Side-chain replacements in a minibinder against a Sellimonas tyrosine-protein phosphatase

The target is a tyrosine-protein phosphatase from Sellimonas, or possibly one domain of it: MIDLHMHILAGMDDGAGSIQEAVRMAEIASDCRVKAVAATCHAHFSPQTREDYVLRYRKQMKRLRAELEKRRIPLKVYSGAEILVDKSTSLLLSEKQIITINGSRYPLIEFPFGVAGETLFREALAFLDYGYTPIIAHPERYDCVKEEYGILYRLYEAGILLQINKGSLLGEFGQRAKKAAFWMLDHCLAHVVASDSHDSVLRTPDLEETARIMELAFGLGSVEILLNENPRRILANREVIRSR

The starting design is a minibinder of 68 residues: MEKTFTREELIKKIDELLPEAIKFPSISAKLFRVKYEVKRNSDDSLLAFASKQVRKFKELIEEEEKEQ

A model of the two together, with the target as the first chain:
Amino acid sequence: MIDLHMHILAGMDDGAGSIQEAVRMAEIASDCRVKAVAATCHAHFSPQTREDYVLRYRKQMKRLRAELEKRRIPLKVYSGAEILVDKSTSLLLSEKQIITINGSRYPLIEFPFGVAGETLFREALAFLDYGYTPIIAHPERYDCVKEEYGILYRLYEAGILLQINKGSLLGEFGQRAKKAAFWMLDHCLAHVVASDSHDSVLRTPDLEETARIMELAFGLGSVEILLNENPRRILANREVIRSR
Amino acid sequence: MEKTFTREELIKKIDELLPEAIKFPSISAKLFRVKYEVKRNSDDSLLAFASKQVRKFKELIEEEEKEQ
């Protein structure tokens, strides 16, 4: 499996707090048959603060890769970010300063959970105008999606990619998020499932239970596409499989 | 097995833990995120997992304090 949403870099955000926790998260992922991950820490910077963010990111990536090599953990770690879309995003777009998964055309983006549906749609579309194909992180967790599923269809038809959090399928974010996540799988509206892991104890990189639930409810093909083939295509900057 | 706290109980428990958790930035960041989710998400079915998180982070604070 390949996990494109993981807060594994030590001290960058509310994810891994130390290099020891980062290594433990990598061990969990590897033990659960994850072969590659994208290190998608929360990214909130301006054009003026971008360089400082990138330097801190590179330092922690170098530390993690060195520890994985030293411990012979067979996990490949690719670059990325989870970008909070805000009022500075248009300037970052115009200046080609958006951080993407593995330097691909695919940025992983998020919004405040209370974002209005029309704002979410408009801001995601803006990425397309600049040649990006954004992946919306955990759309099942937004109030506007939980209230009305129609926006998922609009995003999908616009060519925007949708990433479900594994924890939503496990009920960790409530029954409304769970219901929306299962709706997305049942109607073939998702492109990727990812851990959005934050620690080594509760929000872990373990995708095995989620893969089993997906296989039982929607078939092995859903696991193969959403946890393997589409993540691999995104890392390779290739077109994803669209099951609709 | 373990009791699910109410929304109000969780917020109170997090607020009681935060002064101690400030010494451990990763744990305090996680507690702030749980508090934010509990306050904004009106779906009470999330409270079971939120209760597990708060209990676990309390244990981690106690373990970190022993190592100091």

The site consists mostly of target loops. The binder's second helix lies against the target's Asp14 to Gly17 loop and forms salt bridges with target Asp14, Glu21 and Arg141. The binder loop that follows and the start of the third helix hydrogen bond to the target backbone between Phe173 and Arg176. The third helix also covers target Phe173, Val201 and Leu202.

All structures and binding outcomes here come from computation, not from experiment. Each variant is made from the best design so far and compared with it, and replacements always refer to binder residues.

Introduced into the binder, p.Glu37Ala gives a predicted affinity that is severely compromised. Glu37, in the second helix, forms a salt bridge with target Arg141, whereas the alanine variant cannot be placed reliably on the target. Alanine has neither the charge nor the reach to pair with the arginine, which suggests that this bridge is an important anchor. Glu37 is retained.

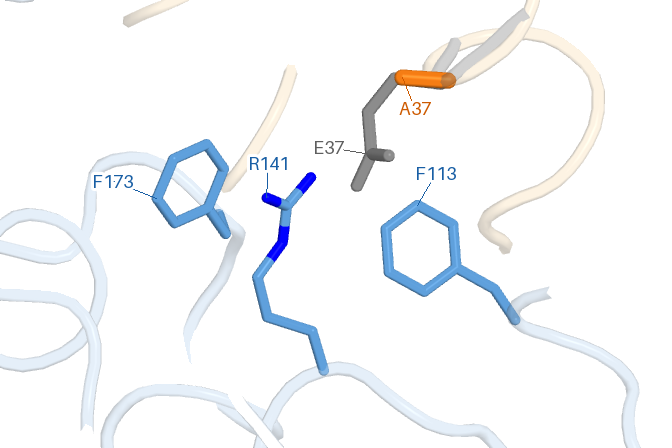
Binder replacement p.Glu37Ala, with the old side chain in gray, the new one in orange, and target Phe113, Arg141 and Phe173 in blue. In every panel, a dashed line is a polar contact in that particular model; some don't hold up in repeat predictions, and the text doesn't count them.

With p.Glu37Tyr and p.Lys52His, the computed affinity of the binder for the target falls steeply. No dependable binding arrangement emerges, and the pair is dropped. Binder Lys52 only grazes target Leu202, so the likelier cause is again the loss of the acid facing target Arg141. Tyrosine offers length but no negative charge, although a cost from the histidine cannot be excluded.

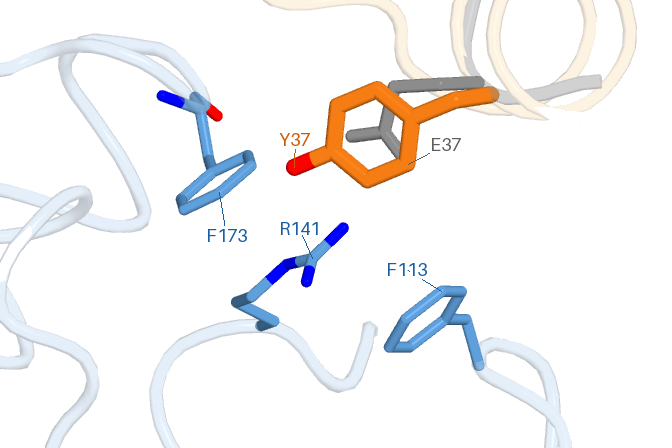
Replacement p.Glu37Tyr beside target Phe113, Arg141 and Phe173.

The combination of p.Asp43Ala, p.Leu46Thr, p.Phe49Arg and p.Lys56Trp amounts to a large downgrade to predicted binding. In the starting design, Asp43 hydrogen bonds to the backbone of target Gln175 and Arg176. Leu46 rests on target Phe173, Phe49 on target Glu172, Leu202 and Arg203, and Lys56 on target Val201 and Leu202. Removing a hydrogen bond acceptor and bringing a positive charge toward Arg203 could both be harmful, but the new contacts are too uncertain to read. The starting design stands.

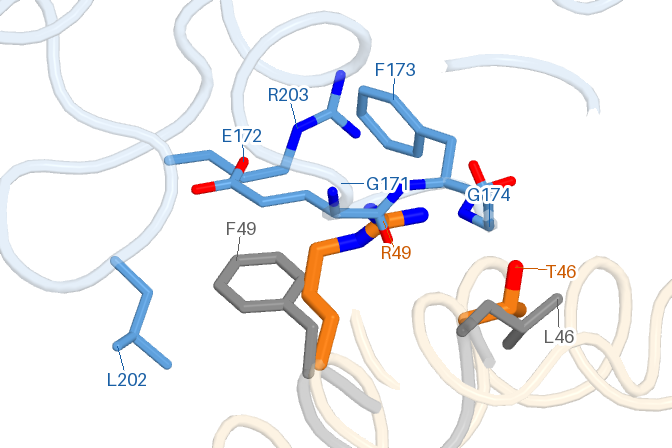
Replacements p.Phe49Arg and p.Leu46Thr with target Glu172, Phe173, Leu202 and Arg203.

With p.Leu46Ala, the modelled complex seems much more tightly bound. Alanine, early in the third helix, touches target Phe173 just as leucine does, and binder Tyr36 gains contact with target Phe113. A plausible reading is that leucine is too bulky here and that a methyl group lets the binder seat more fully. This variant becomes the best design so far.

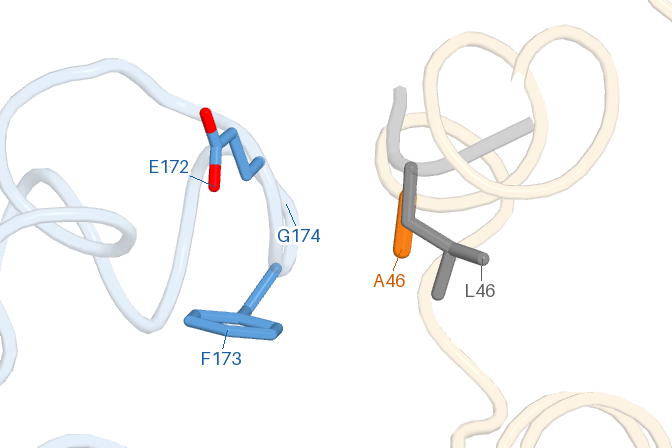
Replacement p.Leu46Ala facing target Glu172, Phe173 and Gly174.

Introduced together, p.Ser45Tyr and p.Lys52Gln give an expected affinity that is greatly reduced. Ser45 lies against target Gln175 and hydrogen bonds to its backbone, while Lys52 has only marginal contact with target Leu202. The variant has no well-defined position on the target and is set aside. A tyrosine ring may not fit where serine approaches the backbone so closely, though the two replacements are not tested separately.

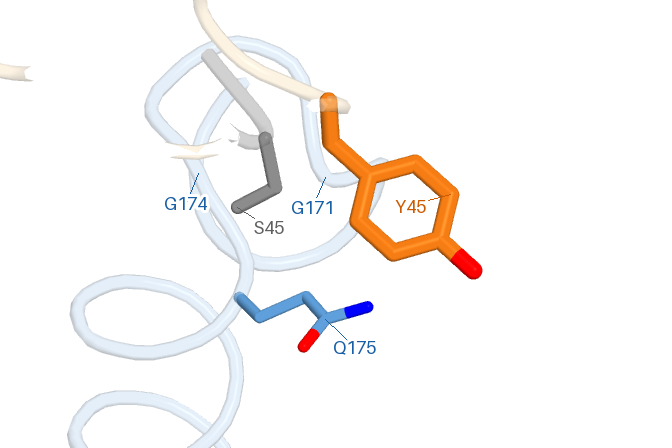
Replacement p.Ser45Tyr near target Gly171, Gly174 and Gln175.

With p.Pro19Val, the predicted affinity falls. Neither residue makes a lasting target contact from this position in the first helix. Elsewhere, binder Arg33 comes close to the similarly charged target Arg203, which may reflect an indirect shift, but local contacts do not explain the result. Pro19 stays.

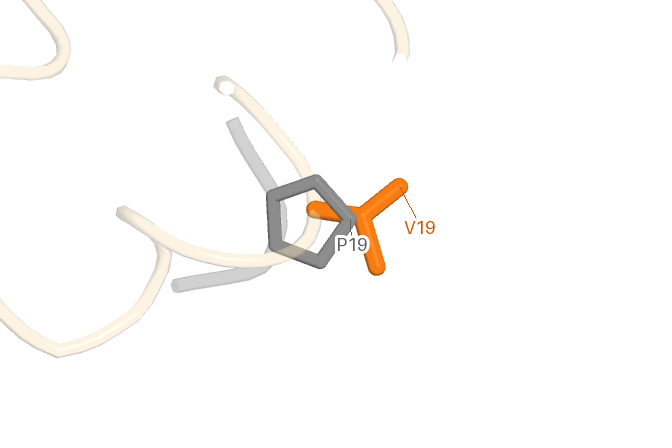
Replacement p.Pro19Val, with no target residue near enough to be drawn.

The replacement p.Arg40Tyr is roughly neutral for computed binding. Arg40, at the end of the second helix, forms a salt bridge with target Asp143, which tyrosine merely brushes. This bridge therefore appears to matter much less than the one made by binder Glu37, perhaps because an ion pair at the edge of a site competes with water. The tyrosine is not carried forward.

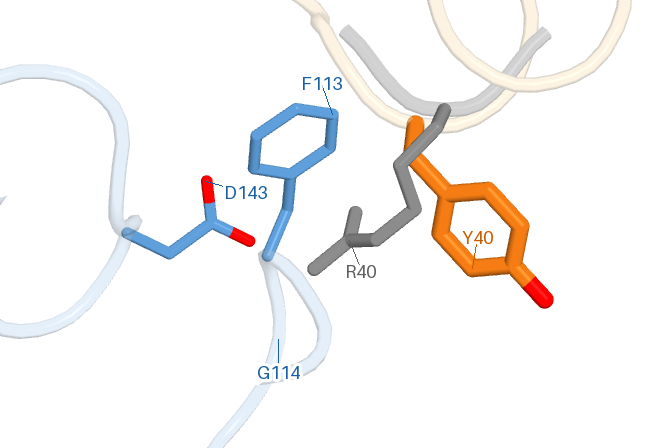
Replacement p.Arg40Tyr with target Phe113, Gly114 and Asp143.

With p.Gln53Arg and p.Leu60Ser, the modelled complex seems about as tightly bound as before. Arg53 keeps the contact that glutamine makes with target Leu202 but brings a positive charge near target Arg203. Position 60 stays off the interface, and binder Tyr36 gains a hydrogen bond to the backbone of target Phe113. These effects may be small or may cancel. Neither replacement is adopted.

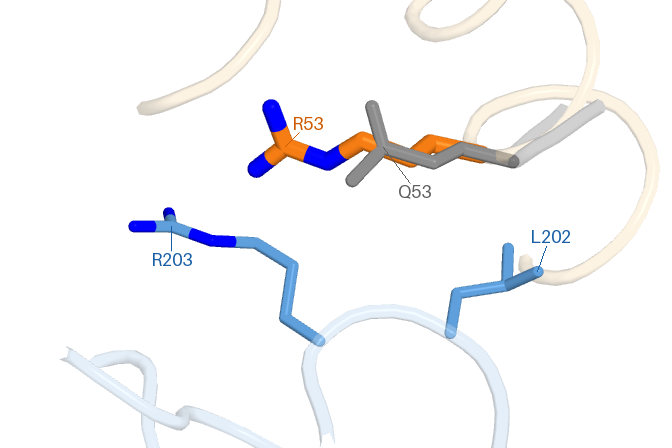
Replacement p.Gln53Arg beside target Leu202 and Arg203.

Introduced as a set, p.Arg33His, p.Asn41Gln, p.Ser45Tyr and p.Leu60Gln give a predicted affinity that is far lower. Arg33 forms a salt bridge with target Asp14 and a hydrogen bond with target His42. Asn41 and Ser45 bond to the target backbone at Phe173 and Gln175, respectively, while Leu60 has no stable contact. The variant finds no convincing fit and is discarded. Such polar contacts depend on side-chain length and charge, so several causes are possible, including the tyrosine at position 45 that it shares with an earlier variant.

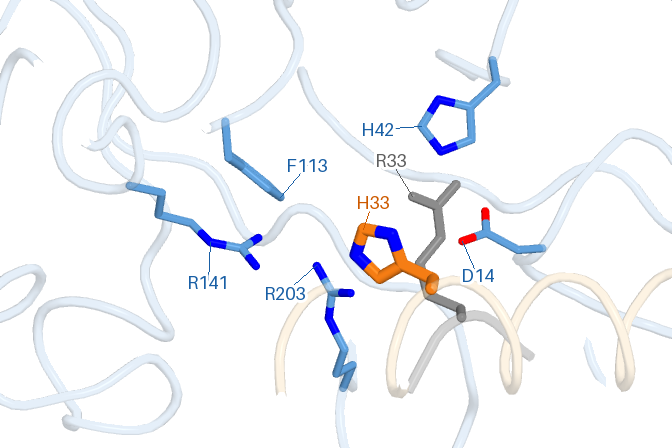
Replacement p.Arg33His among target Asp14, His42, Phe113, Arg141 and Arg203.

With p.Asn41Phe and p.Asp43Asn, the expected affinity drops sharply. Both original residues lie in the binder loop and hydrogen bond to the target backbone, Asn41 at Phe173 and Asp43 at Gln175 and Arg176. Phenylalanine has no polar side-chain group, and asparagine keeps the shape of aspartate but loses the charge that suits backbone NH groups. Either change could explain why the variant's placement is unresolved. The original loop is kept.

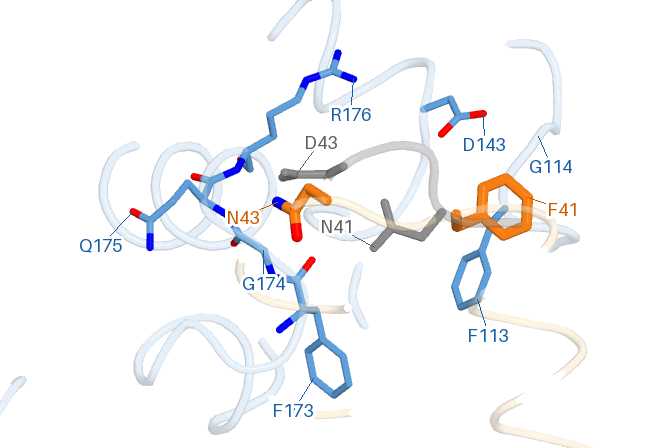
Replacements p.Asp43Asn and p.Asn41Phe with target Phe113, Asp143 and the Phe173 to Arg176 segment.

Together, p.Tyr36Ser and p.Lys56Tyr represent an upgrade to predicted binding. Tyr56 preserves the contacts of lysine with target Val201 and Leu202 and extends to target Asp199, while Ser36 gives up the contact with target Phe113. Binder Lys30 and Lys52 settle against target Asp14 and Leu202, respectively, and binder Ser26 eases away from target Gly17. The broader aromatic surface at position 56 may outweigh the losses, but neither replacement is isolated. Both enter the best design so far.

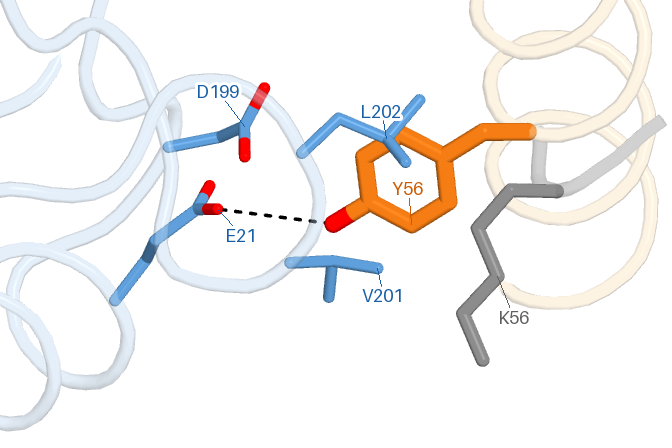
Replacement p.Lys56Tyr with target Glu21, Asp199, Val201 and Leu202.

With p.Asp43Pro, p.Ala46Val, p.Lys52Ala and p.Tyr56His, the computed complex seems far more loosely bound. Its geometry is uncertain, so any explanation rests on the old contacts. Proline removes the carboxylate facing the target backbone at Gln175 and Arg176, valine restores bulk beside target Phe173, and the smaller residues at 52 and 56 offer less surface to target Leu202. Any of these may contribute, and none is retained.

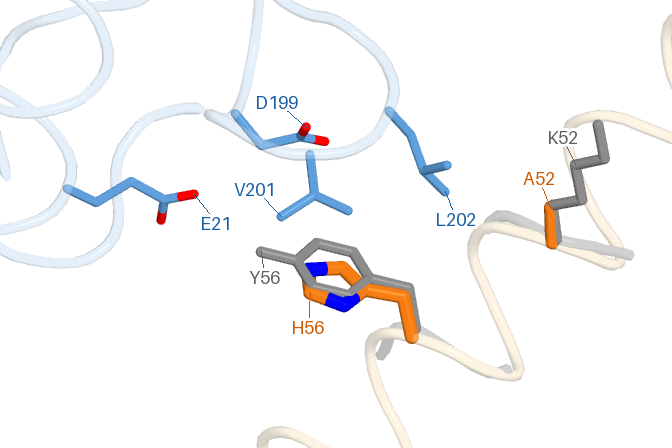
Replacements p.Tyr56His and p.Lys52Ala near target Glu21, Asp199, Val201 and Leu202.

Introduced into the binder, p.Lys30Arg, p.Glu37Lys, p.Arg40Lys and p.Asn41Glu give a modelled affinity that is heavily compromised. Lys30 hydrogen bonds to the backbone of target Asp14 and Gly15, and Glu37 pairs with target Arg141. Asn41 bonds to target Lys146 and the Phe173 backbone, while Arg40 at this stage only skims target Asp143. The variant yields no trustworthy complex and is rejected. Charge reversal opposite Arg141 is a likely contributor, consistent with the other replacements of Glu37.

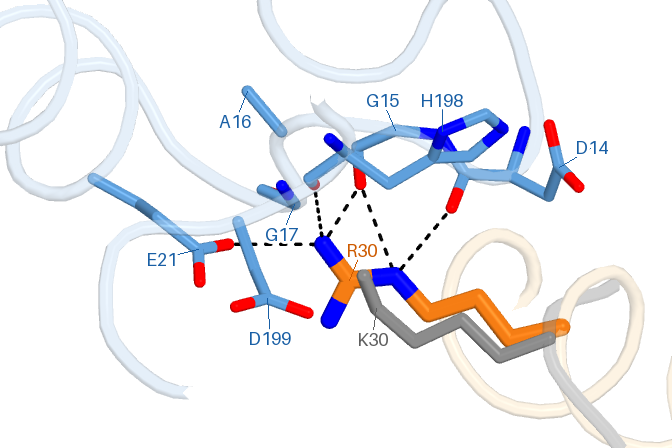
Replacement p.Lys30Arg with target Asp14, Gly15, Glu21, His198 and Asp199.

With p.Ala29Asp, p.Phe49Leu, p.Lys52Phe and p.Tyr56Phe, the predicted affinity falls a long way. Ala29 sits against target Asp14, where an aspartate would probably be repelled. The other three positions surround target Leu202, with Phe49 also covering target Glu172 and Arg203, so that packing may be disturbed as well. The variant cannot be positioned well enough to distinguish these explanations, and the best design so far is unchanged.

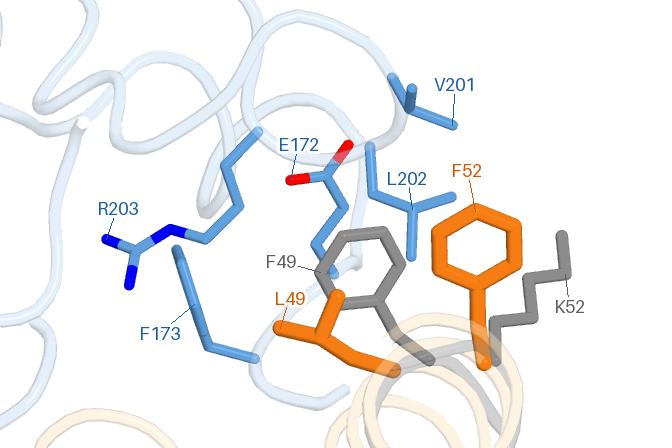
Replacements p.Phe49Leu and p.Lys52Phe with target Glu172, Phe173, Val201, Leu202 and Arg203.

The set p.Glu2Gln, p.Ser26Asn, p.Phe32Ser and p.Ser36Tyr counts as an upgrade to computed binding. Ser26 makes only glancing contact with the target, whereas the longer Asn26 hydrogen bonds to the backbone of target Asp13 and Gly15 and lies against Gly17. The restored Tyr36 rests on target Phe113 and hydrogen bonds to its backbone. Positions 2 and 32 have no persistent target contact before or after. The gain thus plausibly arises at 26, 36 or both, and all four replacements are carried forward.

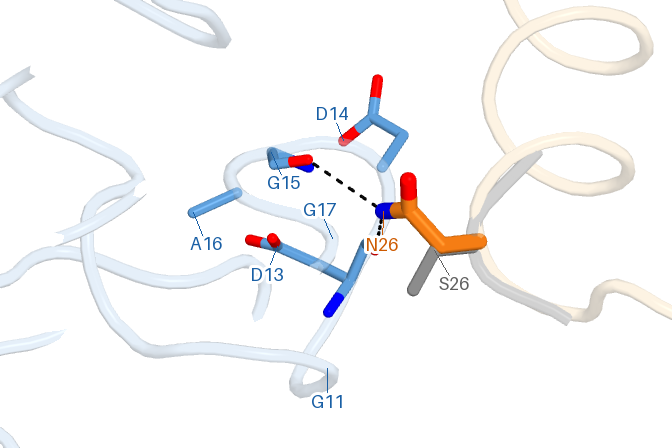
Replacement p.Ser26Asn beside target Asp13, Asp14, Gly15, Ala16 and Gly17.

With p.Ile27Leu, the modelled complex seems about as tightly bound. Neither side chain engages the target consistently from this position in the second helix, and an exchange between similar hydrophobic residues probably changes little. Ile27 is kept.

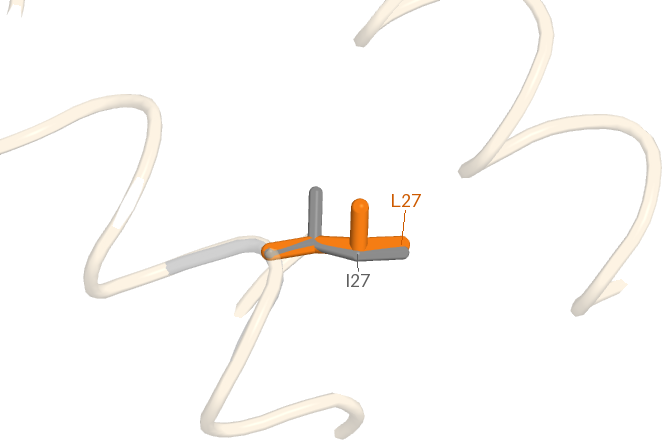
Replacement p.Ile27Leu, with no target residue within drawing range.

The best design overall carries p.Glu2Gln, p.Ser26Asn, p.Phe32Ser, p.Leu46Ala and p.Lys56Tyr. It is predicted to bind far better than the starting design, and its interface is modelled with confidence. Its sequence is: MQKTFTREELIKKIDELLPEAIKFPNISAKLSRVKYEVKRNSDDSALAFASKQVRYFKELIEEEEKEQ

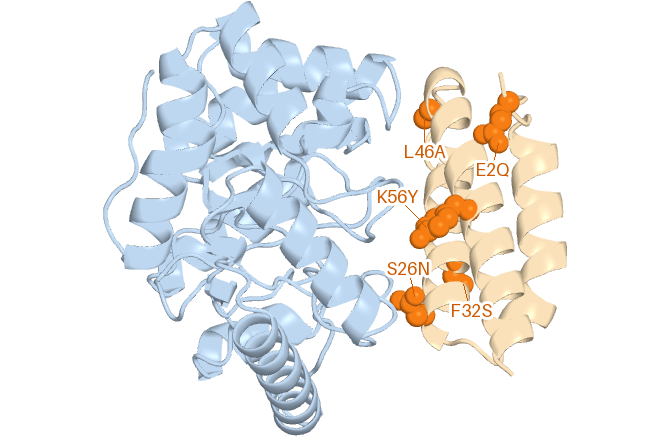
The whole final complex, with the target in pale blue, the binder in pale orange and side chains that differ from the start as orange spheres.

The predictions favor a binder whose polar side chains meet the exposed backbone of the target's loops. Binder Asn26 and Lys30 do this around target Asp13 to Gly15, with Lys30 also reaching the backbone of target His198. Binder Asn41, Asp43 and Ser45 do the same along target Phe173 to Arg176. The clearest charge preference is for an acid at binder position 37, opposite target Arg141. Binder Arg33 lies against target Asp14 and pairs with target Glu110 in the final complex, while the salt bridge from binder Arg40 appears dispensable.

For packing, the predictions favor a small residue at binder position 46 against target Phe173, and the final design also keeps alanine at 29 against target Asp14. Aromatic side chains suit binder positions 49 and 56, around target Leu202, and tyrosine at 36 fits target Phe113, although one improved variant lacks it. The changes to avoid are loss of the acid at 37, bulk at 46 and, for unclear reasons, valine in place of Pro19. A large ring at 45, an acid at 29, loss of the ring at 49 and altered polar groups at 41 or 43 also look unfavorable, but that evidence comes only from variants with several replacements.